Biochemist: A phenylalanine on a loop marks this site on our target, the UDP-N-acetylglucosamine transferase subunit ALG13. The binder is a nanobody, numbered sequentially along its chain.

Target: MASKYSKTGKGVFITVGTTAFDDLITALLVPSIITQLHGLGFNEIRVQYGKGKDVYDAAFTPEFKSTVNETRMSIAGFEYEESSRITELIKEADLIISHAGSGTILDALRYQKAIIVVPNESLMDNHQAELANEMSKQKYVIRGKLDQFAENITQAQSYRFKHFPRTGSKKFVEVLEDEIEKAEKDKMYGEG

Starting nanobody: QVQLVESGGALVQPGGSLRLSCAASGFTFSLRSMRWYRQAPGKEREWVAAITPSIDFTTYEDSVKGRFTISRDDARNTVYLQMNSLKPEDTAVYYCAASSGNWVYPPRDDDGVDHWGQGTQVTVSS

Predicted complex (target, then binder):
């Protein structure tokens, strides 16, 4: 083949934005999840670990390394990227697993991406958790739980995500964006 | 201003060993994943091995697993490729590369490579 690096599989984008959500990183970067994703045809994982570099690095135990090598899973992690690059990662992904960041959710809806959302209740008020739950009730996202990612990932493969109509729901999108953006602005972000 | 300078390429007999070095300057070496690639005559350049910063995670192309070892010395800003049990099909120009991210495997092609070395010739022949 002309290049052994040609894309032949699906990609996952895991993001906690610029925040600290160590439990999400720890729950996802384990051998069983890597094996499950591989069996579903994924060969790329991109991880925005935000403030969680230490837990991202610590996830690479001997067993995890062995699993990554055996599956040939392409894993890359980063703390921060420009919003245009984050949007490109979302557009390229076949599955998104995210904290409840407004930008990520809006981009996933705009580009009709499969998305699992796990609100970080320590970083968000109850209002954002309620919006994430309502979006799950309306079938726009899957509301994930830290101890249910294997089930959430399986569900996402056949889940019929409701189409988020751009013309018919313009006001709803604007309201959702305002509520999530306000919550994110109340929390300082940083680039390490 | 960034420089990657490979050295150590030589003519060796099948079954022999060789150690390649790549001296880096002009960037923060300890924060970058380093990679080795090779290009045989008439073929596309192919990824051989990679090593991450800090977590010391190494990955290898299947045909070199068990024979090649990538390592790094952050104090000397140098990445190494120890090549054992060399075969004629290992004959190639070997290139050192620095990536822009904390990659475990290279992306699909040369994606994420910021800088390339000039290459060092390895020839395995009796």
């Amino acid at each position: 083949m002309a290049s052994k690096y040609s894309k032949t599989g699906k990609g996952v984008f895991i993001t906690v934005g610029t925040t600290a959500f160590d439990d999400l990183i720890t729950a996802l970067l384990v051998p069983s999840i890597i094996t499950q994703l591989h069996g579903l045809g994924f060969n790329e994982i991109r991880v925005q670990y935000g403030k969680g570099k230490d837990v991202y690095d610590a996830a690479f135990t001997p067993e995890f390394k062995s699993t990554v090598n055996e599956t040939r899973m392409s894993i890359a992690g980063f703390e921060y990227e420009e919003s245009s690059r984050i949007t490109e990662l979302i557009k390229e992904a076949d599955l998104i697993i995210s904290h409840a960041g407004s930008g990520t959710i809006l981009d996933a809806l705009r580009y009709q991406k499969a998305i699992i959302v796990v609100p970080n209740e320590s970083l968000m008020d109850n209002h954002q958790a309620e919006l994430a739950n309502e979006m799950s009730k309306q079938k726009y996202v899957i509301r994930g739980k830290l101890d249910q990612f294997a089930e959430n990932i399986t569900q996402a493969q056949s889940y019929r995500f409701k189409h988020f109509p751009r013309t018919g729901s313009k006001k709803f999108v604007e309201v959702l964006e305002d509520e999530i953006e306000k919550a994110e602005k109340d929390k300082m972000y940083g680039e390490g | 201003q960034v420089q990657l300078v490979e050295s150590g390429g030589a003519l060796v007999q099948p079954g022999g060993s060789l150690r390649l070095s790549c001296a880096a300057s002009g960037f923060t070496f300890s924060l970058r994943s380093m990679r080795w690639y090779r290009q045989a005559p008439g073929k596309e350049r192919e990824w051989v091995a990679a090593i991450t910063p800090s977590i010391d995670f190494t990955t290898y192309e299947d045909s070199v697993k068990g024979r090649f070892t990538i390592s790094r010395d952050d104090a000397r800003n140098t990445v190494y490729l120890q090549m054992n049990s060399l075969k004629p099909e290992d004959t190639a120009v070997y290139y050192c590369a620095a990536s822009s991210g904390n990659w475990v495997y290279p992306p699909r092609d040369d994606d994420g490579v910021d800088h390339w070395g000039q290459g060092t010739q390895v020839t395995v022949s009796s």

Structural biologist: All structures and binding outcomes here are computed, and none has experimental support.

Biochemist: What happens with Ser54 to Arg in CDR2 and Val104 to Trp in CDR3?

Structural biologist: Ser54 grazes target Lys53 and Asp57, while Val104 rests on target Phe60 and pairs backbones with Ile75. Predicted binding is weaker, and the candidate has no reliable placement. Crowding is plausible, but either swap could be responsible.

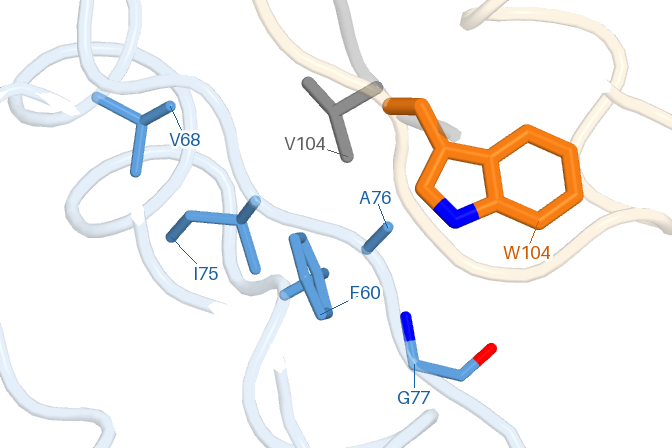
Val104 to Trp near target Phe60 and Ile75, with the old side chain gray, the new one orange and target residues blue. Only one of the repeated predictions is pictured each time, with dashes for its possible hydrogen bonds; the text counts only contacts that most of the models share.

Biochemist: And Ile55 to Leu in CDR2 with Arg108 to Tyr in CDR3?

Structural biologist: Ile55 contacts target Asp57 and Phe60, and its backbone hydrogen-bonds to Lys65. Arg108 lies against target Tyr5 and Lys7. Predicted affinity decreases. No dependable pose emerges, perhaps because of altered branching or lost charge.

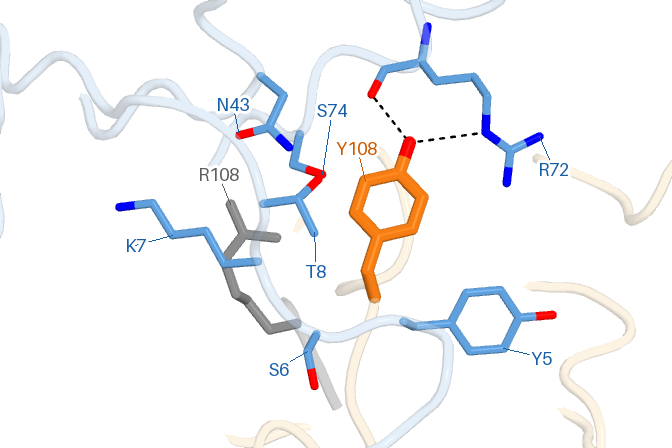
Arg108 to Tyr near target Tyr5, Lys7 and Arg72.

Biochemist: What about Arg108 to Lys alone?

Structural biologist: This keeps a positive charge at the position touching target Tyr5 and Lys7. It is predicted to be deleterious, leaving the docking uncertain. Charge alone seems insufficient, so arginine's flat, hydrogen-bonding tip may matter.

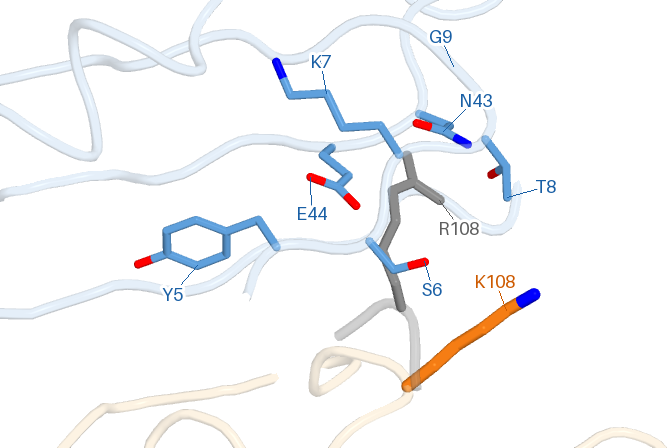
Arg108 to Lys near target Tyr5, Lys7 and Glu44.

Biochemist: Asp111 to Glu, in CDR3?

Structural biologist: Asp111 has no lasting target contact. Predicted binding is essentially unchanged, so the starting design remains the baseline. The longer glutamate forms a salt bridge with target Arg46, possibly offset by binder Tyr105 losing touch with target Met73.

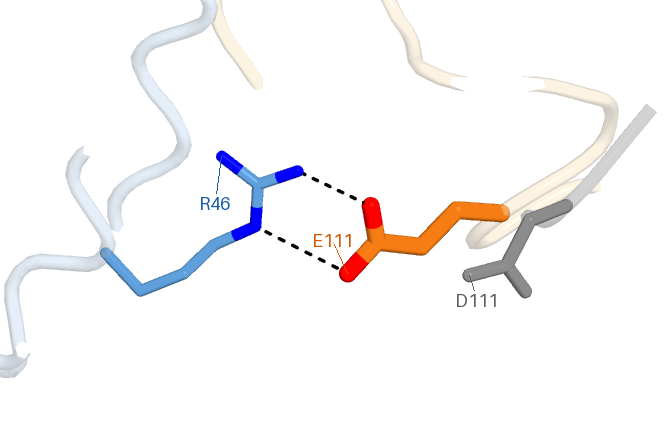
Asp111 to Glu beside target Arg46.

Biochemist: How about Ile55 to Asp and Phe57 to Leu, both in CDR2?

Structural biologist: Ile55 meets target Asp57 and Phe60, and binder Phe57 nestles among target Phe60, Lys65, Val68 and Asn69. The pair is predicted to weaken binding, with no settled pose. Repulsion from target Asp57 or loss of the ring could explain it.

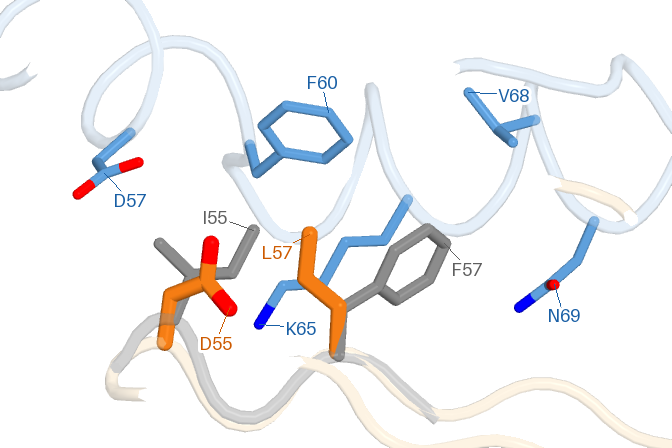
Ile55 to Asp and Phe57 to Leu, overlaid on the earlier pose near target Asp57, Phe60 and Val68.

Biochemist: Ser54 to Tyr with Arg108 to Tyr?

Structural biologist: Ser54 skims target Lys53 and Asp57, and Arg108 leans on target Tyr5 and Lys7. Predicted binding is reduced. Without a trustworthy complex, the contacts cannot tell us why.

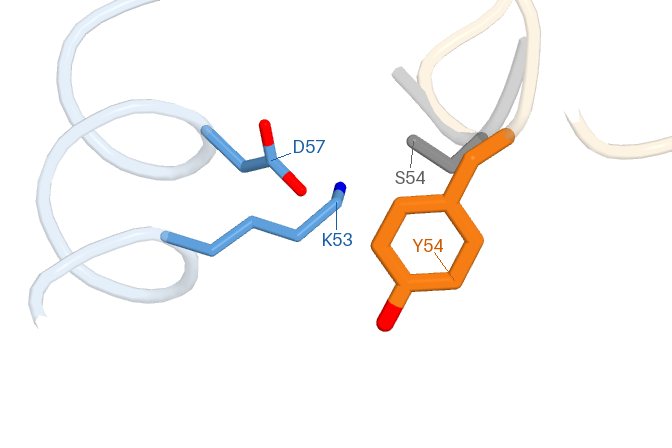
Ser54 to Tyr, overlaid on the earlier pose near target Lys53 and Asp57.

Biochemist: What if CDR3 takes Asn102 to His, Pro106 to Phe, Asp109 to Asn and Asp111 to Glu?

Structural biologist: Asn102 brushes the target around Tyr56 and Gly77, Pro106 grazes target Ser74, Asp109 just reaches target Tyr5, and Asp111 has no steady partner. Predicted affinity increases, making this the baseline.

His102 hydrogen-bonds to target Glu81 and the Gly77 backbone, and touches Phe78. Phe106 covers target Val68, Asn69 and Arg72 through Ser74, with a backbone hydrogen bond to Ser74. Asn109 meets target Tyr5, and Glu111 bridges to target Arg46. Backbone pairing with target Ile75 passes from binder Val104 to Tyr105. Broader packing probably helps, though no single swap earns the credit, and Glu111 alone is predicted to be neutral.

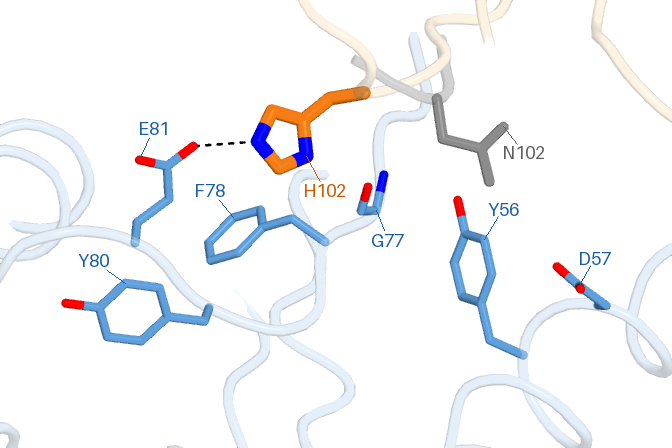
Asn102 to His near target Gly77, Phe78 and Glu81.

Biochemist: From there, His102 to Met and Pro107 to Asn in CDR3?

Structural biologist: His102 holds those bonds to target Gly77 and Glu81, while Pro107 hardly reaches target Ser74. Predicted binding is far weaker, with no credible placement. Methionine cannot reproduce histidine's side-chain hydrogen bonds, and removing proline may loosen the loop.

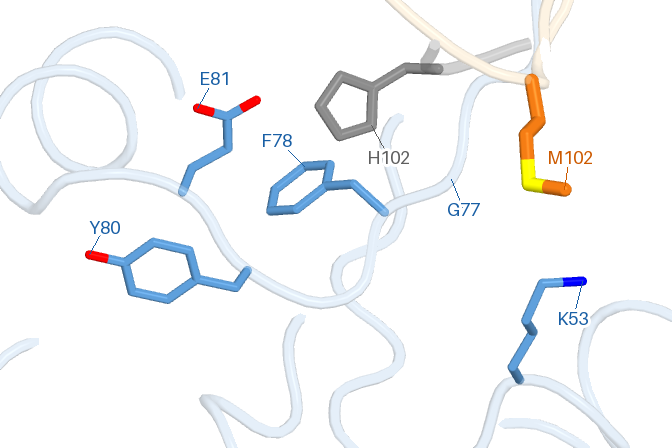
His102 to Met, overlaid on the earlier pose near target Gly77, Phe78 and Glu81.

Biochemist: Leu31 to Asp in CDR1, with Ile55 to Val?

Structural biologist: Leu31 makes no persistent target contact, and Ile55 now touches only target Asp57. The pair is predicted to be beneficial and joins the baseline. Neither new residue steadily touches the target. Binder Glu111 gains contact with target Tyr5, while binder Arg108 loses a hydrogen bond to the target Arg72 backbone. These contacts do not explain the gain.

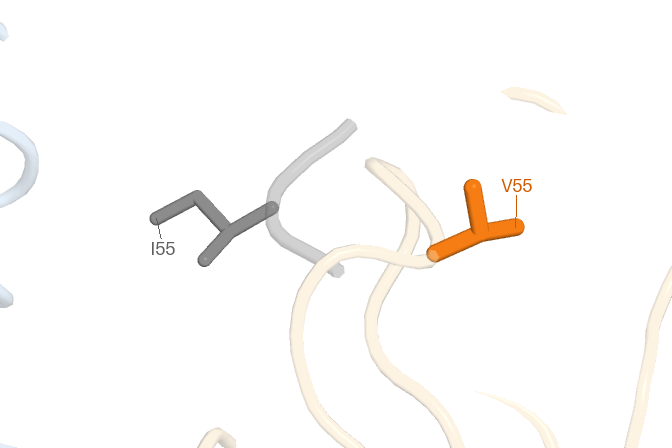
Ile55 to Val, with the old binder overlaid on the new pose and no target residue close enough to draw.

Biochemist: And Arg108 to Phe?

Structural biologist: Here Arg108 lies against target Tyr5 and Ser74 and hydrogen-bonds to Asn43. Predicted affinity decreases. The ring meets target Tyr5 and Arg72, but the pose shifts and binder Tyr105 loses its pairing with target Ile75. Ring packing apparently cannot replace arginine's polar contacts.

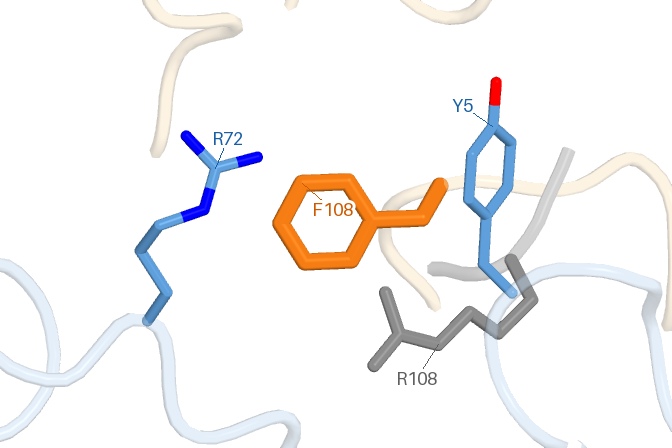
Arg108 to Phe near target Tyr5 and Arg72, with the old binder overlaid on the new pose.

Biochemist: What of Gly101 to Thr, Tyr105 to Trp, Asn109 to Asp and Glu111 to Arg, all in CDR3?

Structural biologist: Gly101 has no regular partner, Tyr105 contacts target Phe60 and Ile75, and Asn109 bonds to the target Lys4 backbone. Glu111 forms salt bridges with target Arg46 and Arg85. Predicted binding is greatly reduced, and the pose is unresolved. Placing arginine opposite arginines is one suspect among several.

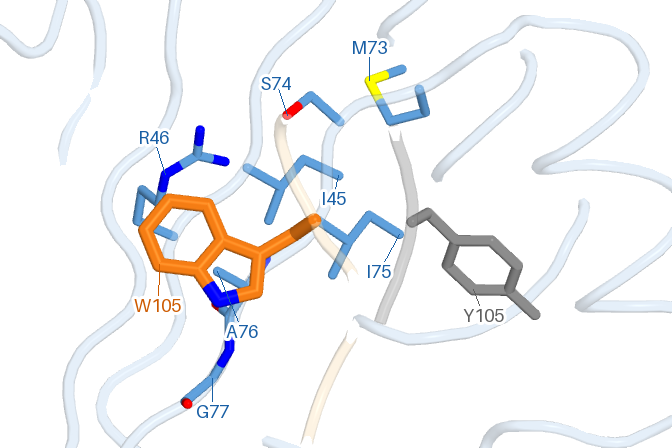
Tyr105 to Trp, overlaid on the earlier pose near target Met73, Ser74 and Ile75.

Biochemist: Trp103 to Tyr and Glu111 to Gly, in the same loop?

Structural biologist: Trp103 lightly touches target Ile75 and Ala76, and Glu111 holds those salt bridges. This candidate is predicted to be strongly deleterious and finds no convincing fit. Glycine gives up the charge pairing, although the smaller ring may also contribute.

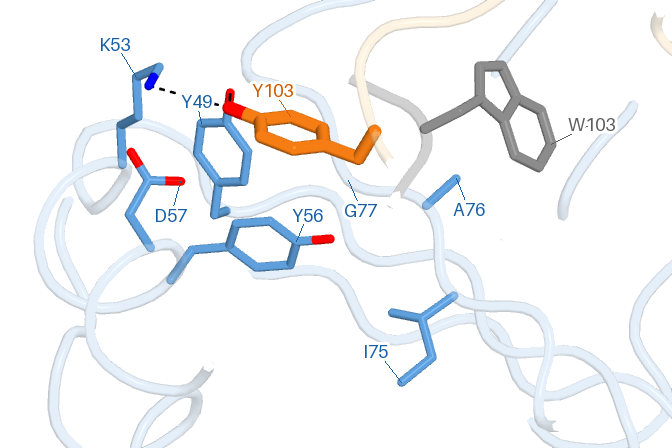
Trp103 to Tyr near target Tyr56, Ile75 and Ala76.

Biochemist: Still in CDR3, Tyr105 to Trp, Phe106 to Leu, Asn109 to Thr and Asp110 to Glu?

Structural biologist: Tyr105 pairs with target Ile75, Phe106 covers the patch around target Val68, Asn109 bonds to target Lys4, and Asp110 skims target Ser3 through Tyr5. Predicted affinity decreases sharply, with no clear docking. Added bulk at 105 or lost aromatic packing at 106 could contribute, but neither is isolated.

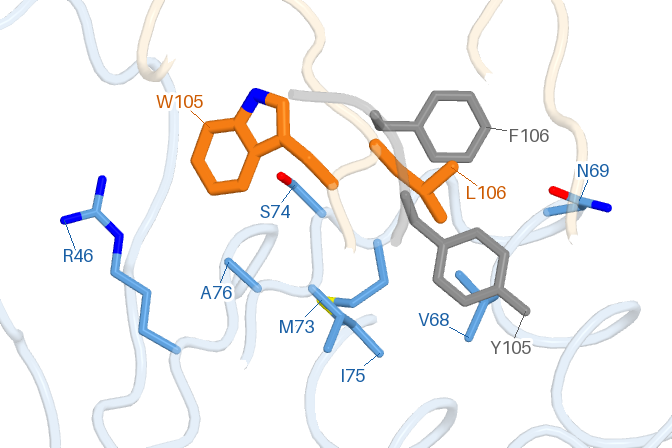
Tyr105 to Trp and Phe106 to Leu near target Val68, Ser74 and Ile75.

Biochemist: What about Tyr105 to Ser?

Structural biologist: Tyr105 rests against target Phe60 and Ile75, pairing backbones with the latter. Predicted binding is much stronger, and this becomes the baseline. Serine keeps that pairing and adds side-chain hydrogen bonds to the backbone of target Met73 and Ile75. Binder His102 also gains contacts with target Tyr49 and Lys53. A short hydroxyl side chain probably suits this strand edge better than a bulky ring.

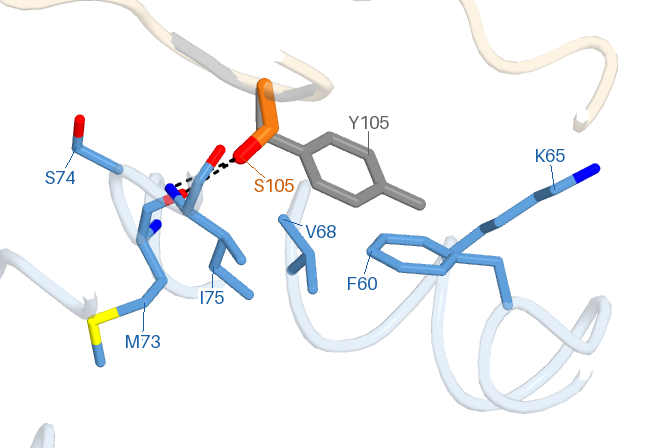
Tyr105 to Ser near target Phe60, Met73 and Ile75.

Biochemist: And Phe57 to Val?

Structural biologist: Phe57 spans target Phe60, Lys65, Val68 and Asn69. The swap is predicted to weaken binding greatly. Valine retains target Phe60 and Lys65 but loses Val68 and Asn69, suggesting it is too small for the patch.

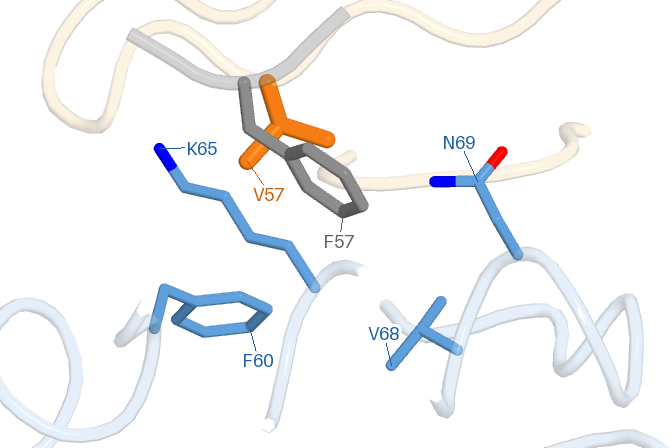
Phe57 to Val near target Phe60, Lys65, Val68 and Asn69.

Biochemist: Which candidate comes out best overall?

Structural biologist: The one carrying Leu31 to Asp, Ile55 to Val, Asn102 to His, Tyr105 to Ser, Pro106 to Phe, Asp109 to Asn and Asp111 to Glu. Its interface is confidently modelled, and predicted binding is far stronger than at the start.

Its sequence: QVQLVESGGALVQPGGSLRLSCAASGFTFSDRSMRWYRQAPGKEREWVAAITPSVDFTTYEDSVKGRFTISRDDARNTVYLQMNSLKPEDTAVYYCAASSGHWVSFPRNDEGVDHWGQGTQVTVSS

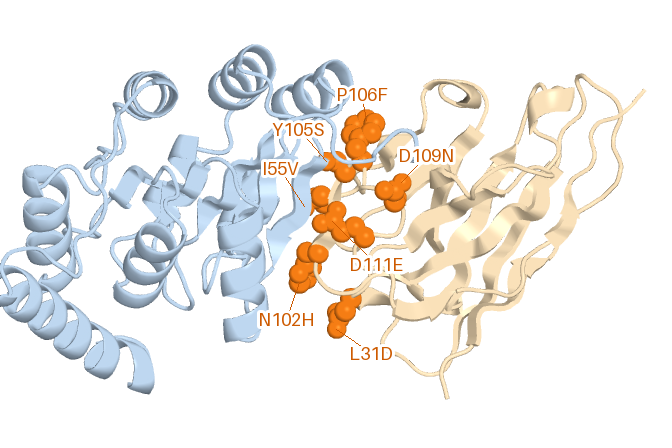
The whole final complex, with the target pale blue, the binder pale orange and side chains that differ from the start as orange spheres.

Biochemist: So what does this target want from a binder?

Structural biologist: The predictions favor a CDR3 that hydrogen-bonds along the target backbone from Met73 to Gly77, using histidine at 102, compact valine at 104 and, most clearly, serine at 105. They favor phenylalanines at binder 57 and 106 around target Val68 and Asn69, with a small branched residue at 55 beside target Phe60. Around this core, binder Asp62, Arg108 and Glu111 pair with target Arg72, Glu44 and Arg46, respectively.

They argue against shrinking binder Phe57 or replacing Arg108, even with lysine. Less certainly, because those swaps come in combinations, they disfavor tryptophan at binder 104 or 105, an acid at 55, and losing the acid at 111.